Researcher: The binder covers a patch of strands and loops on a 4-fold beta flower domain-containing protein from Sphingomonadales, where arginines lie beside hydrophobic residues.

The target is: MYVYSTGGEPVGYVFETTIYDLDGTPLGRIVGCRVHRFDGTYVGEWFRDMVVRRPQARPRLIPAAEPPPPRPPVSASYNLRAVVDYGYPDCFGLLREGAYGQAAE

The starting minibinder, 84 residues long, is: GKIYLTAKLTKKFKKFARRELKRIYKKQGGDKEKLEDNAGEIVDQTIEDFAKENGVDYDPNNQEQFNQYMPVFYAVKDAFLRSV

Co-folded model of the target and the binder:
Amino acid sequence: MYVYSTGGEPVGYVFETTIYDLDGTPLGRIVGCRVHRFDGTYVGEWFRDMVVRRPQARPRLIPAAEPPPPRPPVSASYNLRAVVDYGYPDCFGLLREGAYGQAAE
Amino acid sequence: GKIYLTAKLTKKFKKFARRELKRIYKKQGGDKEKLEDNAGEIVDQTIEDFAKENGVDYDPNNQEQFNQYMPVFYAVKDAFLRSV
């Protein structure tokens, strides 16, 4: 199952509640309706196959867990899904930043 | 760590959570998707309301306490949505 940006582009995928980058790198976890990095820190909400920030959401902290092994890369499908503007900021980039030790802007 | 959610409280919480999910579901016109979309807000409010009704000293910022209730709520939600 793909993870989509708020712009309707596939940006990752989910396997067994783990969110992966399209290259197969594990990025984080879906726990309930919240998305966390593997160190347990909060990233955003799992909403309509997106990782977003919703204003009524309360950030949480969960125990750290070991990432699962990497998986094979998945081809980006350029079948954009229909975009509905819910007004929620896209937080997928924060999940990628945490996984790759992001220093770039 | 400390046990906040005892077996007795778990049984009470499961019943309370199911009633709350049913109430919200019916109020929203039987919309499963809307219930799923708002599950994060519903779990937060459900634990607080349960604690108030049952005299439980619940701190919404106590992550260990929340993490004991949260999986029970989501199990109840999943069972509820399968049943409707």

Modeller: It meets that patch with helix 2, helix 3 and the loop between them. All structures and outcomes here are computed predictions, with nothing measured in a lab.

Researcher: The binder's Glu36, on helix 2, has no steady target contact. Is predicted binding worse or better with p.Glu36Lys?

Modeller: Neither; it is about the same, and the swap is dropped. The lysine only grazes target Cys33, so charge here probably matters little.

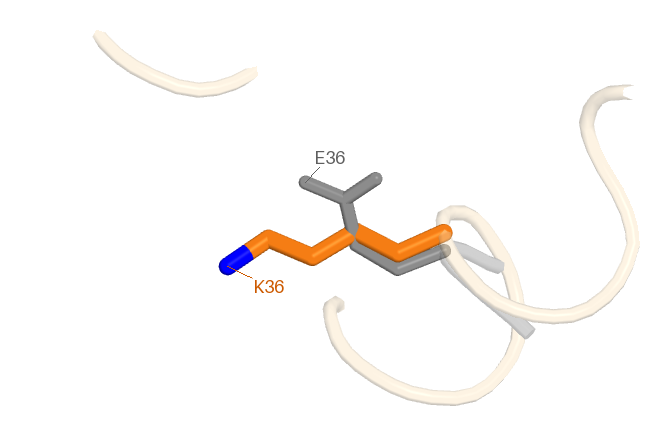
The p.Glu36Lys swap, old side chain gray and new orange, with no target residue (blue in other close-ups) near enough to draw. Each close-up shows one of several predicted models, with close polar atoms joined by dashes; the discussion ignores those that don't recur across predictions.

Researcher: Loop residue Asn61 has no steady contact, while Gln63 on helix 3 rests against target Arg60 and Leu61, hydrogen-bonding to the latter's backbone. Would p.Asn61Asp with p.Gln63Asp likely compromise the hold?

Modeller: Unlikely; the predicted hold tightens, making this the running best. Asp63 keeps those contacts and adds a salt bridge to target Arg60, which Asp61 brushes. The binder's Phe66 gains packing against target Arg34, though Glu41 loses its bridge to target Arg54. Charge pairing probably helps, but neither swap is isolated.

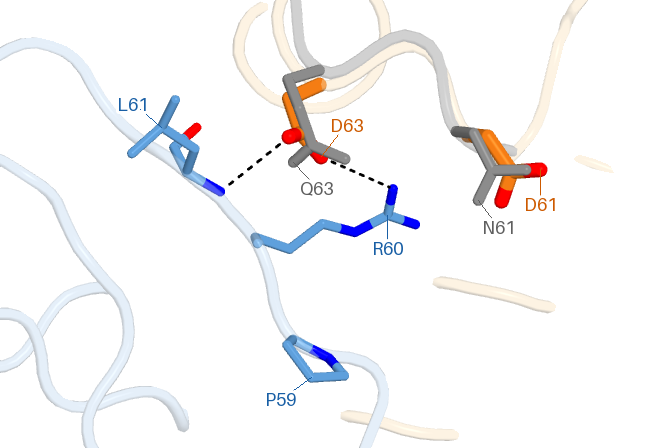
The p.Gln63Asp and p.Asn61Asp swaps beside target Pro59, Arg60 and Leu61.

Researcher: Val43 on helix 2 lacks a steady partner, loop Pro60 hydrogen-bonds through its backbone to target Arg60, and Tyr74 on helix 3 touches target Gly32 and hydrogen-bonds to Cys33's backbone. Is the p.Val43Glu, p.Pro60Glu, p.Tyr74Phe variant predicted tighter or looser than the running best?

Modeller: Tighter, and all three carry forward. Glu43 and Glu60 form salt bridges with target Arg34 and Arg58 respectively, and Phe74 lies against target Gly32 and Cys33. Together these seem to outweigh losing the tyrosine's hydrogen bond and binder Asp44's bridge to target Arg60.

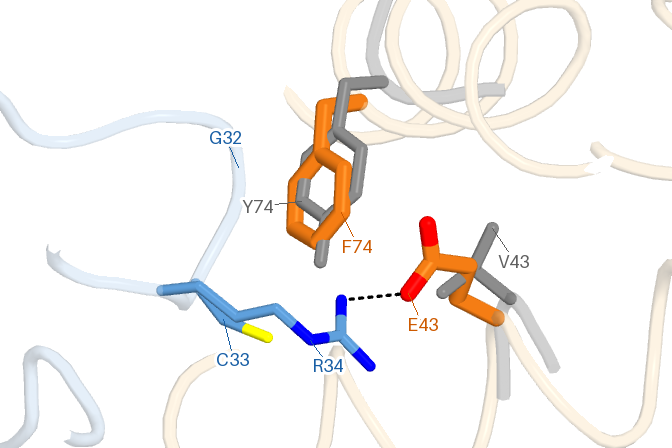
The p.Tyr74Phe and p.Val43Glu swaps with target Gly32, Cys33 and Arg34.

Researcher: Glu43 bridges target Arg34, neighbouring Asp44 bridges Arg34 and Arg58, and Phe66 on helix 3 leans on Arg34 and Arg60. Is predicted binding worse or better with p.Glu43Ser, p.Asp44Glu and p.Phe66Val?

Modeller: Far worse. No reliable pose emerges, so contacts cannot explain it, though shrinking two partners of target Arg34 may contribute.

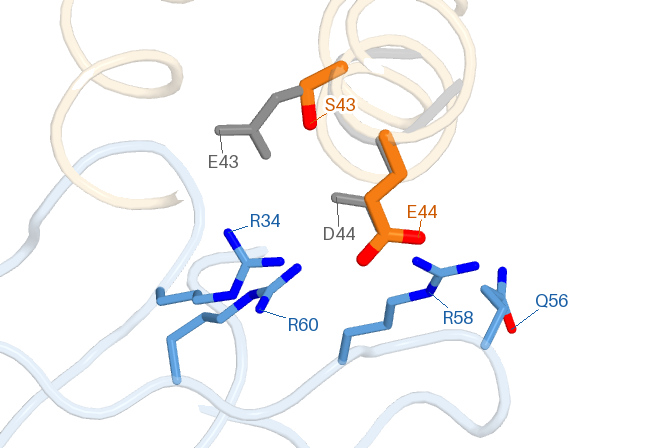
The p.Asp44Glu and p.Glu43Ser swaps overlaid on the earlier pose, near target Arg34, Arg58 and Arg60.

Researcher: Asp44 has those same bridges, and Asn67 on helix 3 hydrogen-bonds to target Leu61's backbone. Would p.Asp44Gln with p.Asn67Trp likely compromise the hold?

Modeller: Yes, severely, by prediction. The binder cannot be placed with confidence; lost charge or crowding by tryptophan could be responsible.

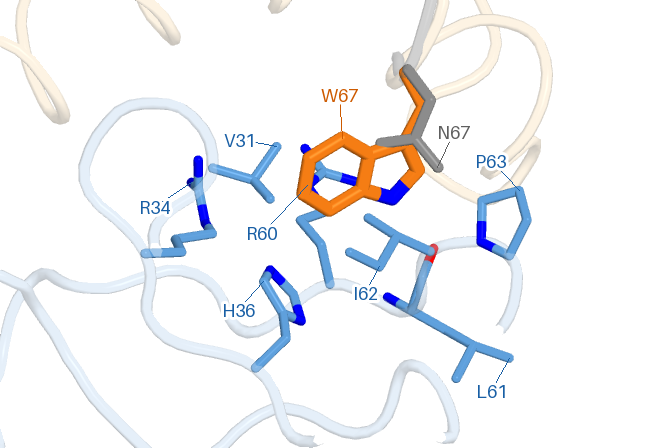
The p.Asn67Trp swap overlaid on the earlier pose, near target residues including Val31, Leu61 and Ile62.

Researcher: Glu43 pairs with target Arg34, and loop Tyr58 skims target Arg60. Is the p.Glu43Ala, p.Tyr58Trp variant expected to be tighter or looser?

Modeller: Much looser, with no dependable pose. Removing the salt bridge is a plausible cause, but the tryptophan may share the blame.

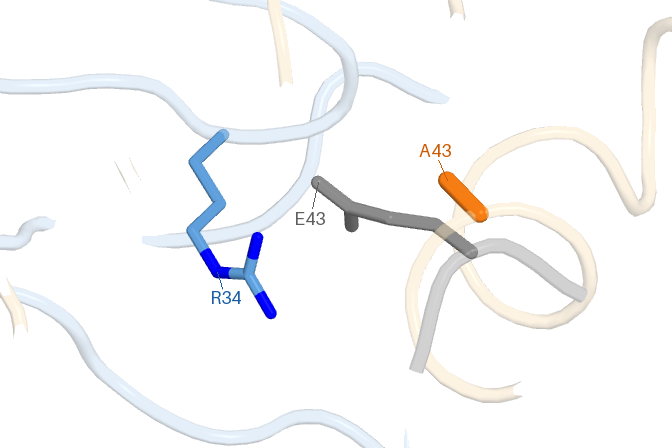
The p.Glu43Ala swap beside target Arg34.

Researcher: In the running best, Glu41 on helix 2 bridges target Arg54 and hydrogen-bonds to Gln56, while Glu43 and Phe66 meet their usual arginines. Is predicted binding worse or better with p.Glu41Met, p.Glu43Gln and p.Phe66Glu?

Modeller: Far worse. Met41 and Gln43 make only glancing contacts, and Asp63 loses its hydrogen bond to target Leu61. Glu66 does bridge target Arg34 and Arg60, but apparently cannot make up for two acids and an aromatic ring.

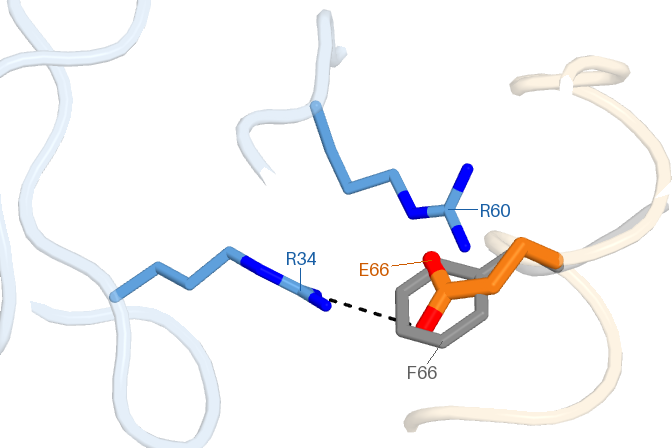
The p.Phe66Glu swap with target Arg34 and Arg60.

Researcher: Asp37 on helix 2 touches target Phe47, bridges Arg48 and makes a backbone hydrogen bond to Arg54. Would p.Asp37Trp likely compromise the hold?

Modeller: Yes, the modelled hold weakens. Tryptophan keeps the packing and backbone bond but loses the bridge, and the binder's Glu33 stops packing against target Arg48. The charge here appears useful.

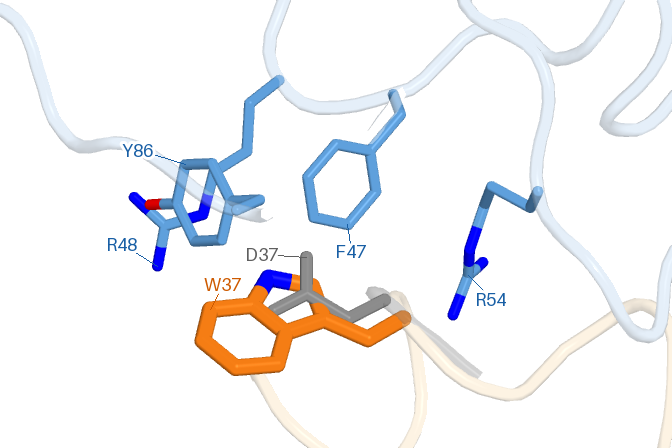
The p.Asp37Trp swap among target Phe47, Arg48, Arg54 and Tyr86.

Researcher: Asp44 bridges target Arg34 and Arg58. With p.Asp44Glu alone, is the variant predicted tighter or looser?

Modeller: Tighter, and it becomes the running best. Glu44 bridges target Arg34 and Arg60 and lies against Arg58, where the binder's Glu60 also gains packing. The extra methylene probably lets it engage all three arginines. That points to the serine, the valine or the combination behind the earlier loss with this swap.

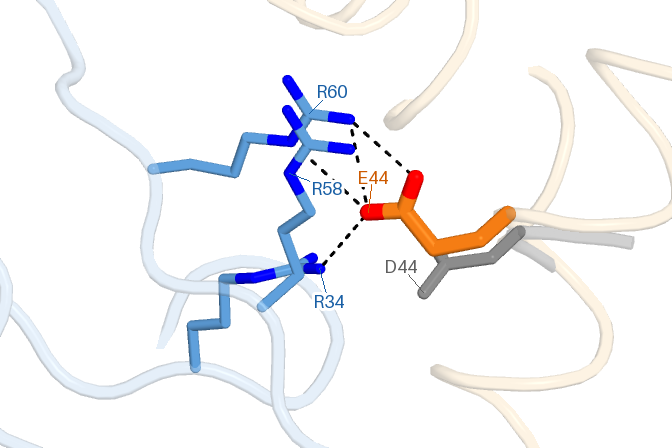
The p.Asp44Glu swap with target Arg34, Arg58 and Arg60.

Researcher: Glu44 now meets those three, Phe66 rests on two of them, and Asn38 on helix 2 grazes target Arg54. Is predicted binding worse or better with p.Asn38Gln, p.Glu44Lys and p.Phe66Leu?

Modeller: Far worse. Lys44 puts positive charge near target Arg58, probably repelling it. Leu66 retains only target Arg60, Gln38 has no steady partner, and the binder's Asp63 and Met70 lose contacts too.

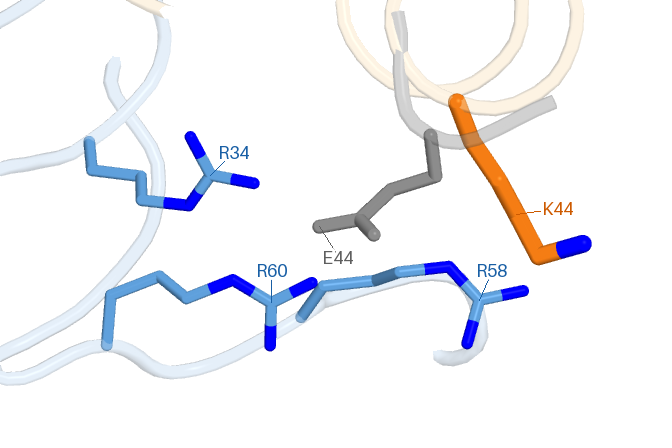
The p.Glu44Lys swap with target Arg34, Arg58 and Arg60.

Researcher: Glu43 bridges target Arg34, Glu44 bridges Arg34 and Arg60, and Asp61 now bridges Arg58. Would p.Glu43Asp, p.Glu44Leu and p.Asp61Gly likely compromise the hold?

Modeller: Yes, the predicted loss is large, and the pose is uncertain. Removing two acids and shortening another probably leaves those arginines poorly paired.

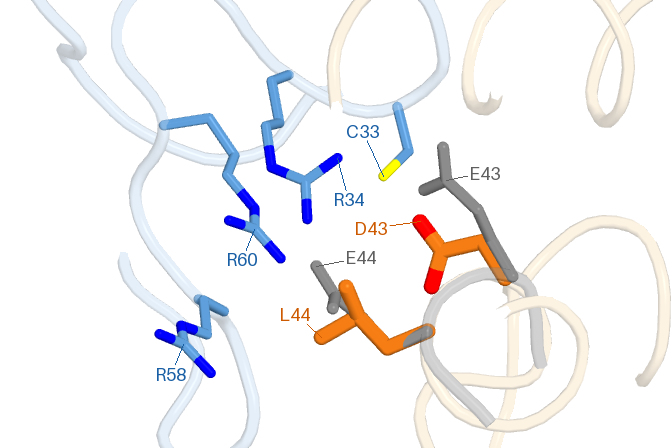
The p.Glu44Leu and p.Glu43Asp swaps overlaid on the earlier pose, near target Cys33, Arg34, Arg58 and Arg60.

Researcher: Asp61 pairs with target Arg58, and Phe66 covers target Arg34 and Arg60. Is the p.Asp61Gln, p.Phe66Met variant modelled as tighter or looser?

Modeller: Much looser. Gln61 merely brushes target Arg60, and Met66 sits against that arginine alone. The missing bridge, the missing ring or both could explain it.

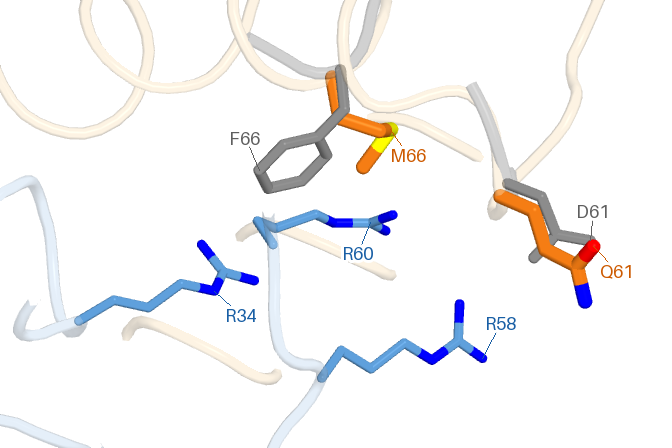
The p.Phe66Met and p.Asp61Gln swaps with target Arg34, Arg58 and Arg60.

Researcher: Glu41 now only skims target Gln56. Is predicted binding worse or better with p.Glu41His?

Modeller: Neither, so the running best stands. Histidine makes the same faint contact, suggesting a peripheral position.

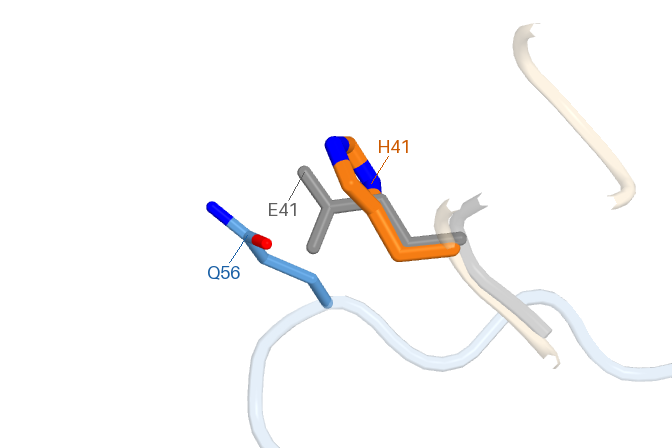
The p.Glu41His swap beside target Gln56.

Researcher: Asp37 bridges target Arg48, Asn38 grazes target Arg54, and Phe74 covers target Gly32 and Cys33. Would p.Asp37Phe, p.Asn38Gln and p.Phe74Leu likely compromise the hold?

Modeller: Yes, greatly, in the prediction. Phe37 touches target Phe47, Arg54 and Tyr88 but cannot form the bridge, Gln38 loses steady contact, and Leu74 keeps only target Gly32. As with tryptophan, aromatic packing at 37 may be a poor substitute for charge, though the other swaps cloud that inference.

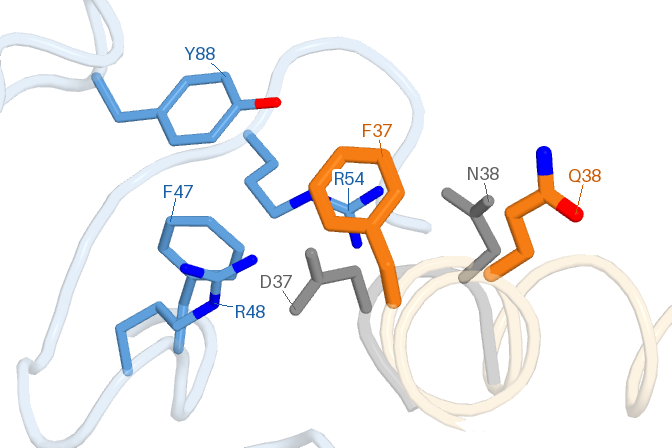
The p.Asp37Phe and p.Asn38Gln swaps among target Phe47, Arg48, Arg54 and Tyr88.

Researcher: Phe66 lies against target Arg34 and Arg60. With p.Phe66Lys alone, is the variant predicted tighter or looser?

Modeller: Much looser, without a trustworthy pose. An aromatic face suits arginine's flat, charged end, whereas lysine probably gives up that packing and adds repulsion.

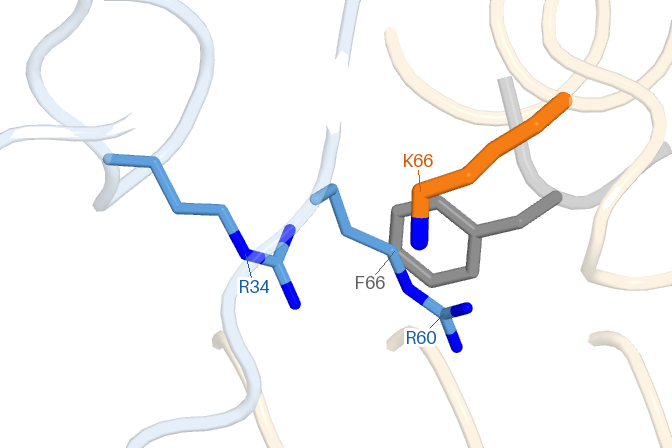
The p.Phe66Lys swap with target Arg34 and Arg60.

Researcher: Glu43 pairs with target Arg34, and Phe74 rests on target Gly32 and Cys33. Is predicted binding worse or better with p.Glu43Asp and p.Phe74Leu?

Modeller: Far worse. Asp43 just brushes target Cys33, apparently too short for the bridge, while Leu74 shifts to target Val31 and Gly32. Either swap could be costly.

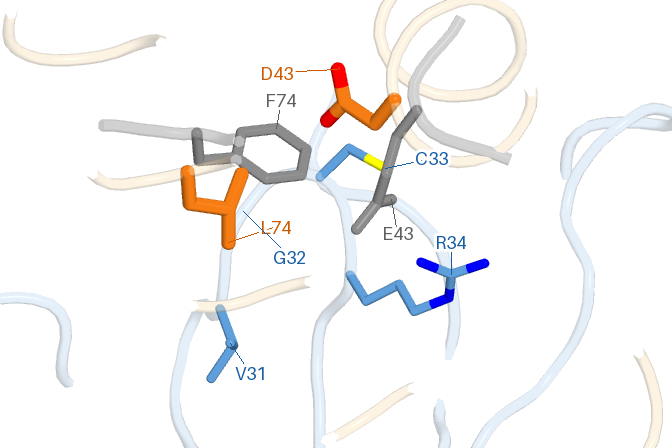
The p.Phe74Leu and p.Glu43Asp swaps with target Val31, Gly32, Cys33 and Arg34.

Researcher: Which design comes out best overall?

Modeller: The one carrying p.Val43Glu, p.Asp44Glu, p.Pro60Glu, p.Asn61Asp, p.Gln63Asp and p.Tyr74Phe. It is predicted to bind far better than the start, with a confidently modelled interface.

Its sequence is: GKIYLTAKLTKKFKKFARRELKRIYKKQGGDKEKLEDNAGEIEEQTIEDFAKENGVDYDEDNDEQFNQYMPVFFAVKDAFLRSV

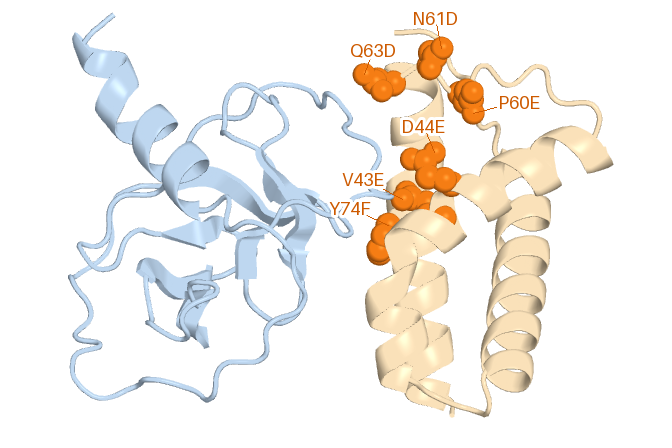
The final complex, target pale blue and binder pale orange, with side chains changed from the start as orange spheres.

Researcher: What does this target want from a binder?

Modeller: The predictions favor acids that reach its arginines: Asp37 for target Arg48, and Glu43, Glu44, Glu60, Asp61 and Asp63 around target Arg34, Arg58 and Arg60. Length counts as well as charge, with glutamate preferred over aspartate at 44 and possibly at 43.

They also favor Phe66 against target Arg34 and Arg60 and, less certainly, Phe74 over target Gly32 and Cys33. Asn67's hydrogen bond to target Leu61 and Met70's packing against target Val31 complete the interface. They argue against lysine facing the arginine cluster, trading bridging acids for neutral or bulky side chains, and giving up the ring at 66.